Side-chain replacements in a nanobody against hydantoin racemase

The target is a hydantoin racemase from Pseudomonadota: MKILLLNPNTSADITQLMLGVGQRAAAAGTELVPCTAARGVPYIATRTEAQIGGAVALELLAEHHRQVDAAIIAAFGDPGLFAARELFDIPVVGMAEAAMLTACMAGRRFAIVTFAQALGPWYEECVRAHGLWDRCAGIRMLDDPFRAVSEVGTEKEDLLVELAKQTIAERDADVLIFAGAPLSGLAERVAGRIPVPVIDQVVAAVKQAEALLALRLHKATAGTYRRPGAKPTTGLPDALAARLEHRDY

The starting nanobody, 123 residues long, is: EVQLVESGGGLVQAGGSLRLFCAASGFTFPIKMDAWLRQAPGKRREWVATIFDDGTTKYADSVKDRFTISRDNAKNTVSLQMNSLKPEDTAIYFCARKVLITEGGLPHNEIYWGQGTQVTVSS

In silico complex, binder last:
């Protein structure tokens, strides 16, 4: 199986971090194909940047969807996920959705811990958009400066573990998620220090993509997730225009 | 029964012109687009031109400014005017139609294909 690991931000080092974690988790027959956005921002932390990242994710999927069997939108807020599922025929997995659905199978309520205050409102909207707010015990963020976003999982490891323990105790959380692409791999390193199951977002996404492929599900041809009807476009990259115009025979 | 039938193919000398027709019958649902595609021997099917439900047209770069797609709703036909033909245009030409089916409450898209018509451009 070939699974596209699509990073909608422009930071290749974050893509490589997630690729390393995903390759360790992938089954022997699974190849992860990394993809880093050529335009956008170095890290997505706001609604504005997520809107741009969602559009960029659709552009990259349009270029690559024929060469892979499934795709992961590798940003915790799942930018562009619902549109990607509507537009493309391959399974598309969001990192946030995969982590949260996996957590729901391991306990009643999950808590989300992340490294920056700005992420909180956006992640809350993501949880609500997936209909999982009633399964969420809370979203907690560090209030502590960090040097580089790509290294924050290592730099802030002890603070993130302590915030996780505090959150579990205060919110009665059954499962913990460390959220945000830069925290990929943290769960593996620190699970022994945390008294509940800890979900790695990349591991969950890879395993969910493999499971969806094993189920051999077809793309919906009716209802609200059917491919949108053909429409002329102006000013879009050619691969995406061809997909929307139904000229990608 | 829903049907698309191409006609107007044949042999033509390079630099010449040819007009293809696609006769549509039995369609009762809203049309989203009509298109022409072509397939040369040993090659994959290639998109040529599209006309959308609003009348907007799009063309492959290889045929732009030489080919014109049009639709005649009164005759229920889609045509492709091909001018300045080149040997590279030799192919079987297919028309295709996409419709939105709304029967049964859940809308879905369907594509229908014609059987194809041969165009041969001699040098």
């Amino acid at each position: 199986m070939k699974i596209l690991l699509l990073n909608p931000n422009t930071s290749a080092d974050i893509t490589q971090l997630m690729l390393g974690v995903g390759q360790r988790a992938a089954a022997a027959g699974t190849e992860l194909v990394p993809c880093t956005a050529a335009r956008g921002v170095p890290y997505i932390a706001t609604r504005t940047e997520a809107q741009i990242g969602g559009a960029v994710a659709l552009e990259l999927l349009a270029e690559h969807h024929r060469q892979v069997d499934a795709a992961i939108i590798a940003a915790f807020g799942d930018p562009g996920l619902f549109a990607a599922r509507e537009l493309f025929d391959i399974p598309v997995v969001g990192m946030a959705e995969a982590a949260m659905l996996t957590a729901c199978m391991a306990g009643r309520r999950f808590a989300i811990v992340t490294f920056a205050q700005a992420l909180g409102p956006w992640y809350e909207e993501c949880v609500r958009a997936h209909g999982l707010w009633d399964r969420c015990a809370g979203i907690r963020m560090l209030d502590d400066p960090f040097r580089a976003v790509s290294e924050v999982g290592t730099e802030k490891e002890d603070l993130l573990v302590e915030l996780a323990k505090q959150t579990i105790a205060e919110r009665d959380a059954d499962v913990l998620i460390f959220a945000g692409a830069p925290l990929s791999g943290l769960a593996e390193r620190v699970a022994g220090r945390i008294p509940v199951p800890v979900i790695d977002q990349v591991v969950a996404a890879v395993k969910q993509a493999e499971a969806l492929l094993a189920l051999r599900l077809h793309k919906a041809t009716a209802g609200t997730y059917r491919r949108p009807g053909a429409k002329p476009t102006t000013g879009l990259p050619d691969a995406l225009a061809a997909r929307l115009e139904h000229r990608d025979y | 029964e829903v049907q698309l039938v191409e006609s107007g193919g044949g042999l033509v000398q390079a630099g010449g012109s040819l007009r293809l027709f696609c006769a549509a019958s039995g369609f009762t649902f809203p049309i989203k687009m009509d298109a022409w595609l072509r397939q040369a021997p040993g090659k994959r099917r290639e998109w040529v031109a599209t006309i959308f439900d609003d009348g907007t047209t799009k063309y492959a770069d290889s045929v732009k400014d030489r080919f014109t797609i049009s639709r005649d709703n009164a005759k229920n036909t889609v045509s492709l005017q091909m001018n300045s033909l080149k040997p590279e245009d030799t192919a079987i030409y297919f028309c295709a139609r996409k419709v939105l089916i709304t029967e049964g409450g859940l809308p879905h898209n369907e594509i229908y294909w014609g059987q194809g018509t041969q165009v041969t451009v001699s040098s």

The site lies near the C-terminal end of the target sequence and is almost all loop. It includes the small residues Ala222, Gly223, Gly229 and Ala230, the rings of Pro232, His246 and Tyr249, and the basic side chains of Arg226, Arg227, Lys231 and Arg247. A helix supplies the acidic Glu245. The nanobody meets this surface with its three binding loops, CDR1 to CDR3, and part of its framework.

Numbering runs sequentially along each chain, with no antibody scheme, so every residue numbered above 220 is the target's. All structures here are modelled, and each verdict on binding is a prediction drawn from them, not a measurement. Each design is built on and compared with the best so far, called the current lead.

1. Is there any binding benefit from Met33→Val in CDR1? Yes, a predicted benefit. Valine touches the target's Ala230 just as methionine does, and the binder's nearby Ala35 now reaches Tyr249. The shorter side chain may let this face of the nanobody settle closer. This design becomes the current lead.

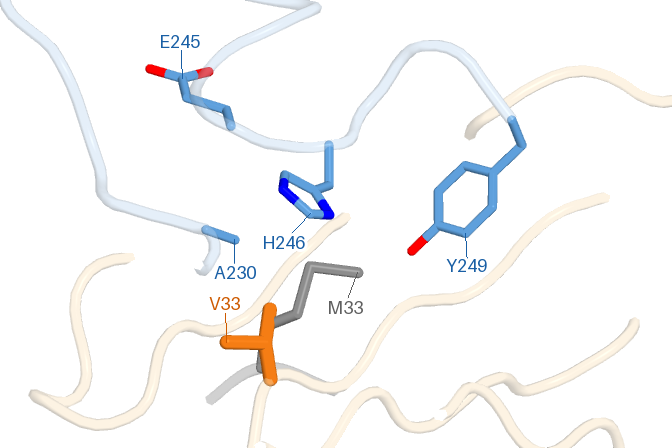
Met33→Val beside Ala230, Glu245, His246 and Tyr249, with the old side chain gray, the new one orange and target residues blue. In every panel, a dashed line is a polar contact in that particular model; the discussion ignores those that don't recur across predictions.

2. Is Phe52→Trp in CDR2 likely to strengthen binding? No, it is predicted to weaken it greatly. The phenyl ring lies against the target's Ala230, Lys231, Pro232 and Glu245, whereas with tryptophan the nanobody cannot be placed reliably. There are no new contacts to inspect, but the spot may be closely matched to phenylalanine's size and shape. Phe52 stays.

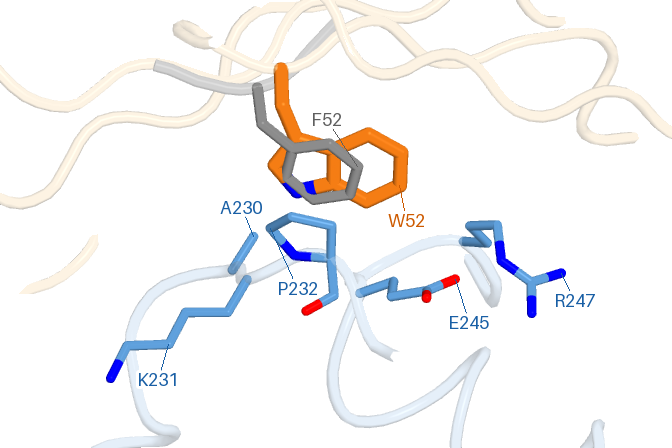
Phe52→Trp among the target's Ala230, Lys231, Pro232, Glu245 and Arg247.

3. Should we class Leu106→Tyr in CDR3 as affinity-enhancing, affinity-reducing or neutral? Affinity-reducing, by prediction. Leucine rests on the target's Ala222 and Gly223, while tyrosine meets Gly223 and Thr224. The binder's Pro107 loses its backbone hydrogen bond with Gly223 and engages Arg226 instead, and Val33 leaves Ala230. Leucine's fit against Ala222 may help hold the loop in register, and the current lead keeps it.

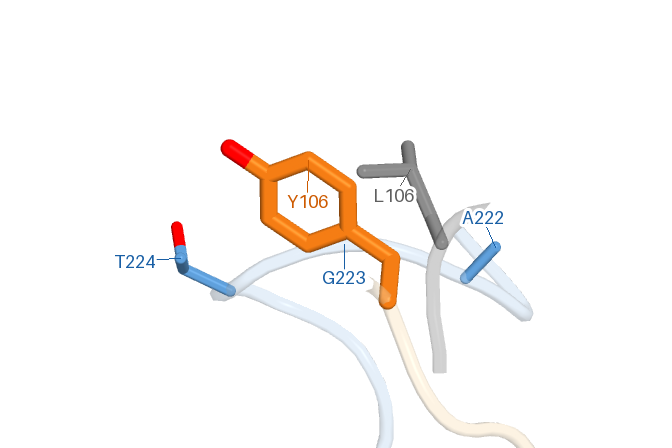
Leu106→Tyr beside the target's Ala222, Gly223 and Thr224.

4. Does Val33→Thr + Thr56→Asp + Lys98→Ser, one replacement in each CDR, improve binding, or is it a liability? It is a large predicted liability. In the current lead, Val33 touches the target's Ala230, Thr56 touches Pro232, and Lys98 hydrogen-bonds to His246 and lies against Tyr249. The variant has no dependable binding geometry. Aspartate may suit a proline ring poorly, and serine may be too short to reach His246, but the effects cannot be separated. None is kept.

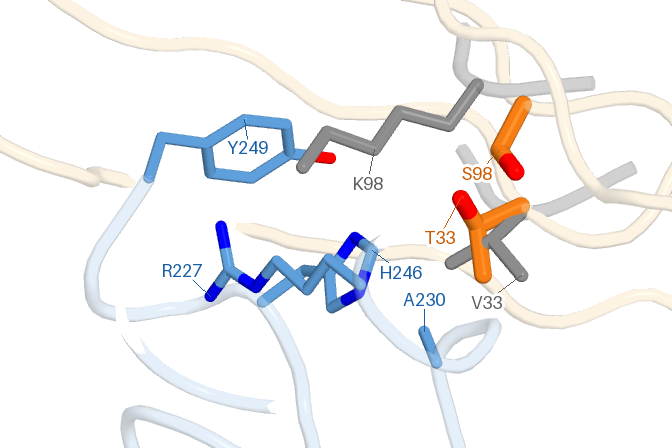
Lys98→Ser + Val33→Thr near the target's Arg227, Ala230, His246 and Tyr249.

5. Does any benefit come from Val33→Met + Thr56→Val + Lys98→Glu? Yes, binding is predicted to improve. Lys98 holds a positive charge close to the target's Arg227. Glutamate removes that repulsion, keeps a hydrogen bond to His246 and adds one to the backbone of Ala230. Met33 and Val56 preserve the contacts with Ala230 and Pro232. Elsewhere, the binder's Lys32 reaches Gly229, while Ala35 and Ile111 leave Tyr249. The charge reversal is an appealing explanation, though it is not tested alone. All three replacements enter the current lead.

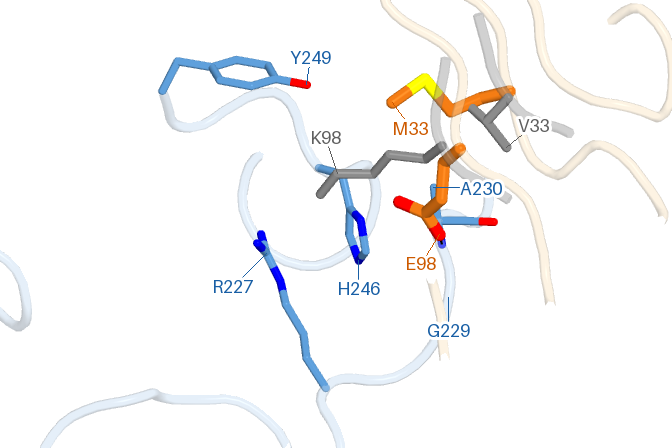
Lys98→Glu + Val33→Met near the target's Arg227, Gly229, Ala230, His246 and Tyr249.

6. Is Leu100→Glu in CDR3 likely to strengthen binding? No, it is predicted to be about neutral. Leucine only grazes the target's Arg226, and glutamate forms a salt bridge with it. A charged group must shed some water to pair up, and that cost may cancel the attraction. The current lead is unchanged.

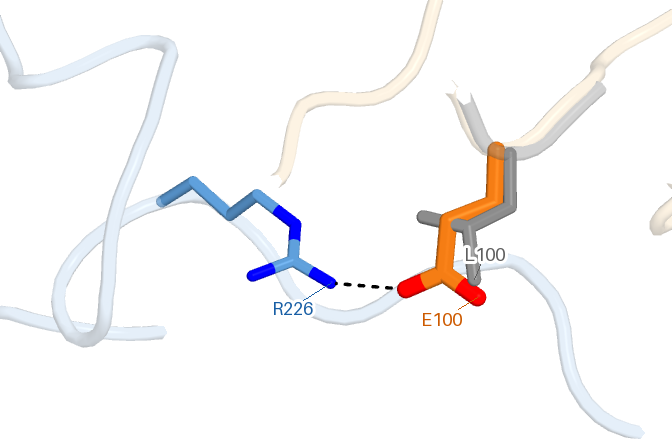
Leu100→Glu beside the target's Arg226.

7. Is Glu98→Val affinity-enhancing, affinity-reducing or neutral? Strongly affinity-reducing, as computed. Valine's side chain cannot make glutamate's hydrogen bonds to the target's His246 and Ala230, and no convincing complex emerges. This suggests that position 98 needs a polar group with enough reach. Glu98 stays.

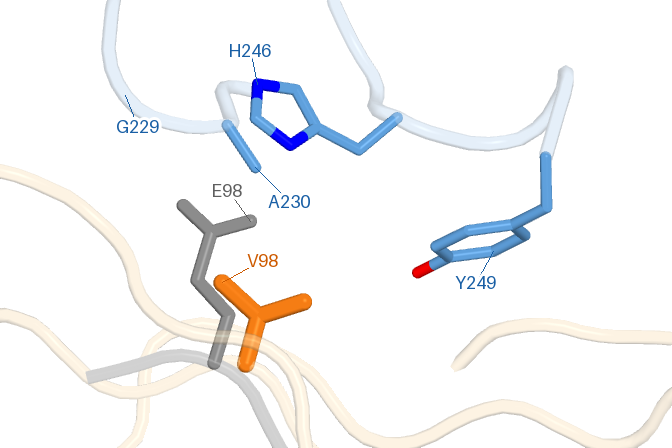
Glu98→Val near the target's Gly229, Ala230, His246 and Tyr249.

8. Does Phe52→Asp + Glu98→Lys help binding or harm it? It is predicted to do great harm. The design gives up the ring that lies along the target's Ala230 to Pro232 and restores a positive charge at the position near Arg227. Its placement is too uncertain to give contacts. Earlier leads tolerate Lys98, so suspicion falls more on Asp52, although both may contribute. Neither is kept.

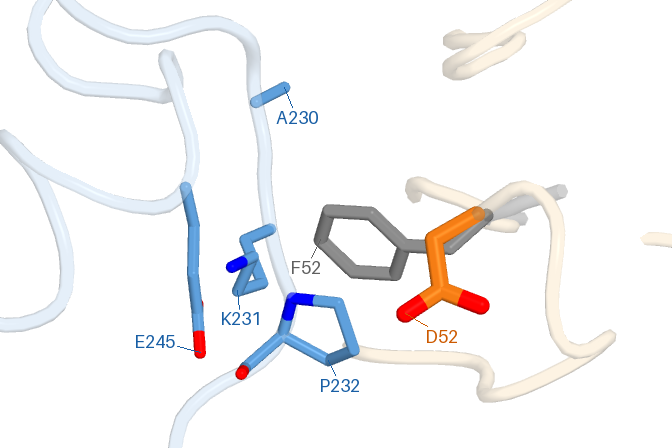
Phe52→Asp, overlaid on the current lead's pose, with the target's Ala230, Lys231, Pro232 and Glu245.

9. Is there any binding benefit from Met33→Ile + Phe52→Ile? None, and the predicted loss is large. Met33 and Phe52 both touch the target's Ala230, with the ring extending to Lys231, Pro232 and Glu245. The isoleucines keep both positions hydrophobic, yet the nanobody finds no well-defined seat. A branched chain may be a poor substitute for a flat ring, though Ile33 could share the blame. The current lead stands.

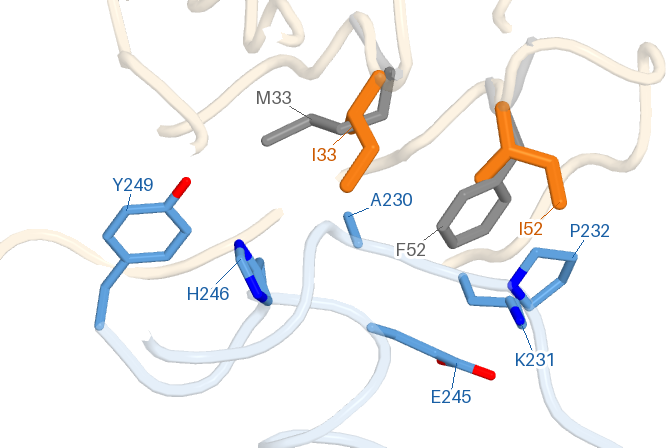
Phe52→Ile + Met33→Ile, overlaid on the current lead's pose, near the target's Ala230, Pro232, Glu245 and His246.

10. Is Leu106→Ser likely to tighten binding? No, the prediction is weaker binding. Serine loses the target's Ala222 and only brushes Gly223, and the binder's Pro107 again trades its backbone hydrogen bond with Gly223 for one to Arg226. A smaller and a larger side chain thus cause a similar shift, which suggests that leucine's fit matters. Leu106 stays.

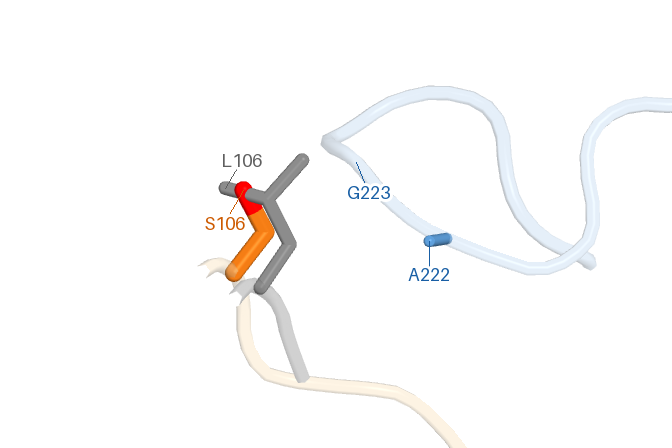
Leu106→Ser beside the target's Ala222 and Gly223.

11. Where does Glu98→Leu + Leu100→Tyr belong: enhancing, reducing or neutral? It sharply reduces predicted affinity. Leu98 touches the target's Ala230 and His246 but hydrogen-bonds to neither, while Tyr100 gains a hydrogen bond to Arg226. The binder's Met33 and Ile111 pick up His246 and Tyr249 respectively, but Lys32 leaves Gly229, and Pro107 switches its backbone bond from Gly223 to Arg226. The added contacts apparently cannot make up for the losses, plausibly those of Glu98 above all. Neither replacement is kept.

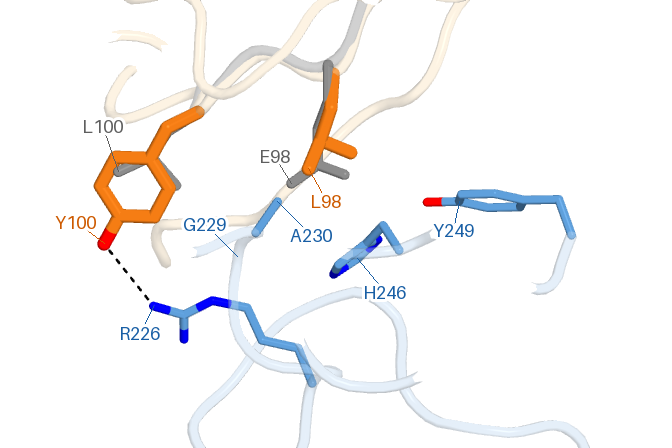
Glu98→Leu + Leu100→Tyr near the target's Arg226, Gly229, Ala230, His246 and Tyr249.

12. Does Leu100→Glu + Pro107→Val, both in CDR3, improve binding, or is it a liability? It improves predicted binding. Glu100 forms its salt bridge with the target's Arg226, and Val107 retains proline's backbone bond with Gly223 and contact with Arg226. The binder's Asn109 moves its hydrogen bond from the Arg227 backbone to Arg226, while Leu106 leaves Gly223. Glu100 alone is neutral in design 6, so valine makes the difference, at least alongside it, perhaps by freeing the loop from proline's constraint. This design becomes the current lead.

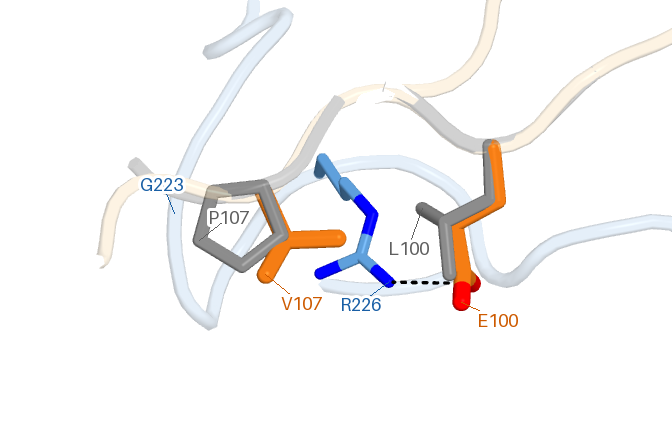
Pro107→Val + Leu100→Glu beside the target's Gly223 and Arg226.

13. Does binding gain anything from Phe52→Met + Glu98→Gly + Ile111→Asn? Nothing, as this is a severe predicted liability. The ring against the target's Pro232 and the carboxylate bonded to His246 and Ala230 disappear together, and no trustworthy arrangement remains. Ile111, in CDR3, has no steady contact in the current lead, so the other two replacements are the likelier causes. None is carried forward.

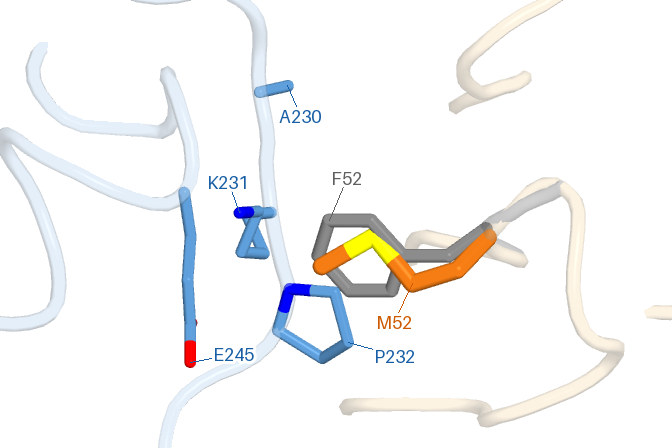
Phe52→Met, overlaid on the current lead's pose, with the target's Ala230, Lys231, Pro232 and Glu245.

14. Is Phe52→Ile + Lys58→Asn + Glu100→Gln likely to strengthen binding? No, much weaker binding is expected. Lys58, in CDR2, forms a salt bridge with the target's Glu245 and a hydrogen bond to the Thr233 backbone, while Glu100 pairs with Arg226. Neutral amides cannot form salt bridges, and the Phe52 ring is gone as well. The modelled complex is unreliable, and no single loss can be blamed. The current lead holds.

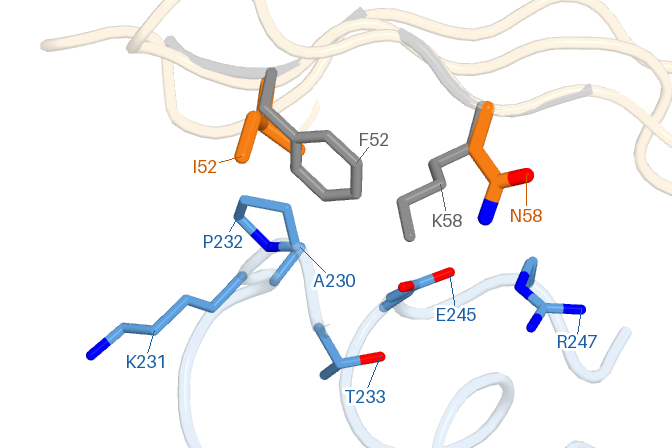
Phe52→Ile + Lys58→Asn, overlaid on the current lead's pose, near the target's Ala230, Pro232, Thr233 and Glu245.

15. Would you call Phe52→Trp + Val107→Pro affinity-enhancing, affinity-reducing or neutral? The prediction is strongly affinity-reducing. Tryptophan touches the same target residues as phenylalanine, and Pro107 keeps the Gly223 bond while adding a backbone bond to Arg226. The binder's Asn109 returns from Arg226 to the Arg227 backbone, and Lys32 leaves Gly229. These contacts hardly explain so large a drop, but design 6 differs from this one only by having Phe52, which points to tryptophan. Neither replacement is kept.

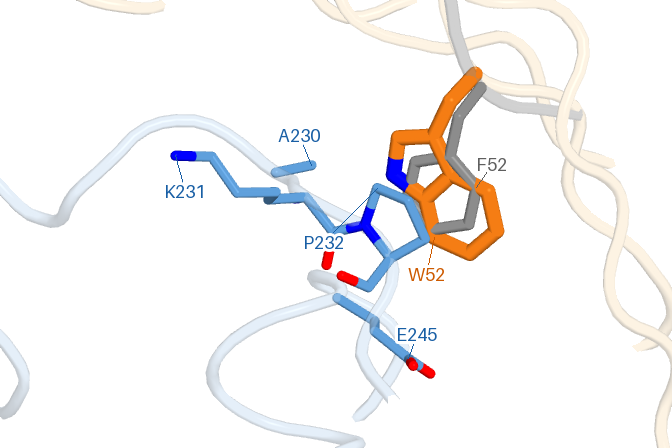
Phe52→Trp against the target's Ala230, Lys231, Pro232 and Glu245.

16. Is Phe52→Trp + Asn109→His an improvement or a liability? It is a large predicted liability. Tryptophan again keeps phenylalanine's neighbours. In CDR3, His109 touches the target's Gly229 instead of bonding to Arg226, Glu100 loses its salt bridge, and Val107 shifts its backbone bond from Gly223 to Arg226. The binder's Lys32 also leaves Gly229. The disturbance around Arg226 may add to the harm, but tryptophan alone is damaging in design 2, so histidine's share is unknown. The current lead remains.

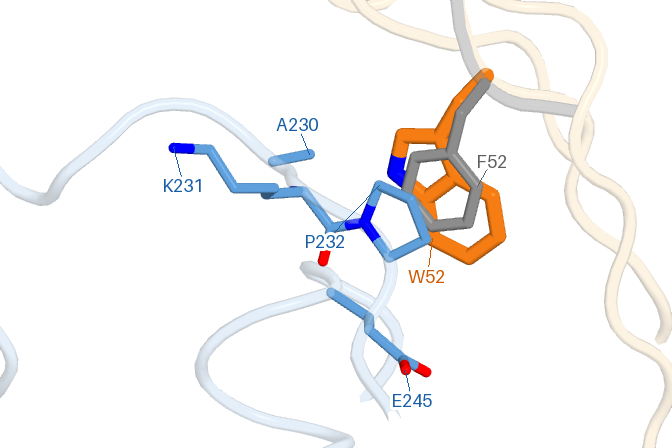
Phe52→Trp with the target's Ala230, Lys231, Pro232 and Glu245.

The best of the series is design 12, which differs from the start by Thr56→Val + Lys98→Glu + Leu100→Glu + Pro107→Val. It ranks far above the start in predicted binding, and its interface is modelled with moderate confidence.

Its sequence is: EVQLVESGGGLVQAGGSLRLFCAASGFTFPIKMDAWLRQAPGKRREWVATIFDDGVTKYADSVKDRFTISRDNAKNTVSLQMNSLKPEDTAIYFCAREVEITEGGLVHNEIYWGQGTQVTVSS

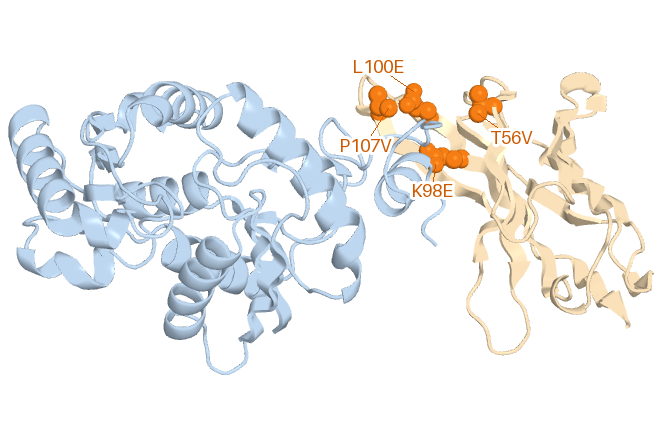
The whole final complex, with the target pale blue, the binder pale orange and the side chains that differ from the start as orange spheres.

What, then, does this target want from a binder? The predictions favor phenylalanine at binder position 52, against the target's Ala230 to Pro232 and Glu245, and glutamate at 98, bonding to His246 and the Ala230 backbone in basic surroundings. In CDR3 they also favor leucine at 106 against Ala222, and valine at 107, with Glu100 and Asn109 engaging Arg226. Methionine or valine serves at 33. The best design also has Val56 on Pro232, Lys58 paired with Glu245, and the framework's Leu37, Trp47 and Trp113 covering Arg247 and Tyr249, though none of these is tested alone.

The predictions argue against replacing Phe52, even with another hydrophobic or aromatic residue, against short or nonpolar side chains at 98, and against serine or tyrosine at 106. They favor preserving shape fit and well-placed hydrogen bonds, including the backbone bond to the target's Gly223, over simply adding contacts.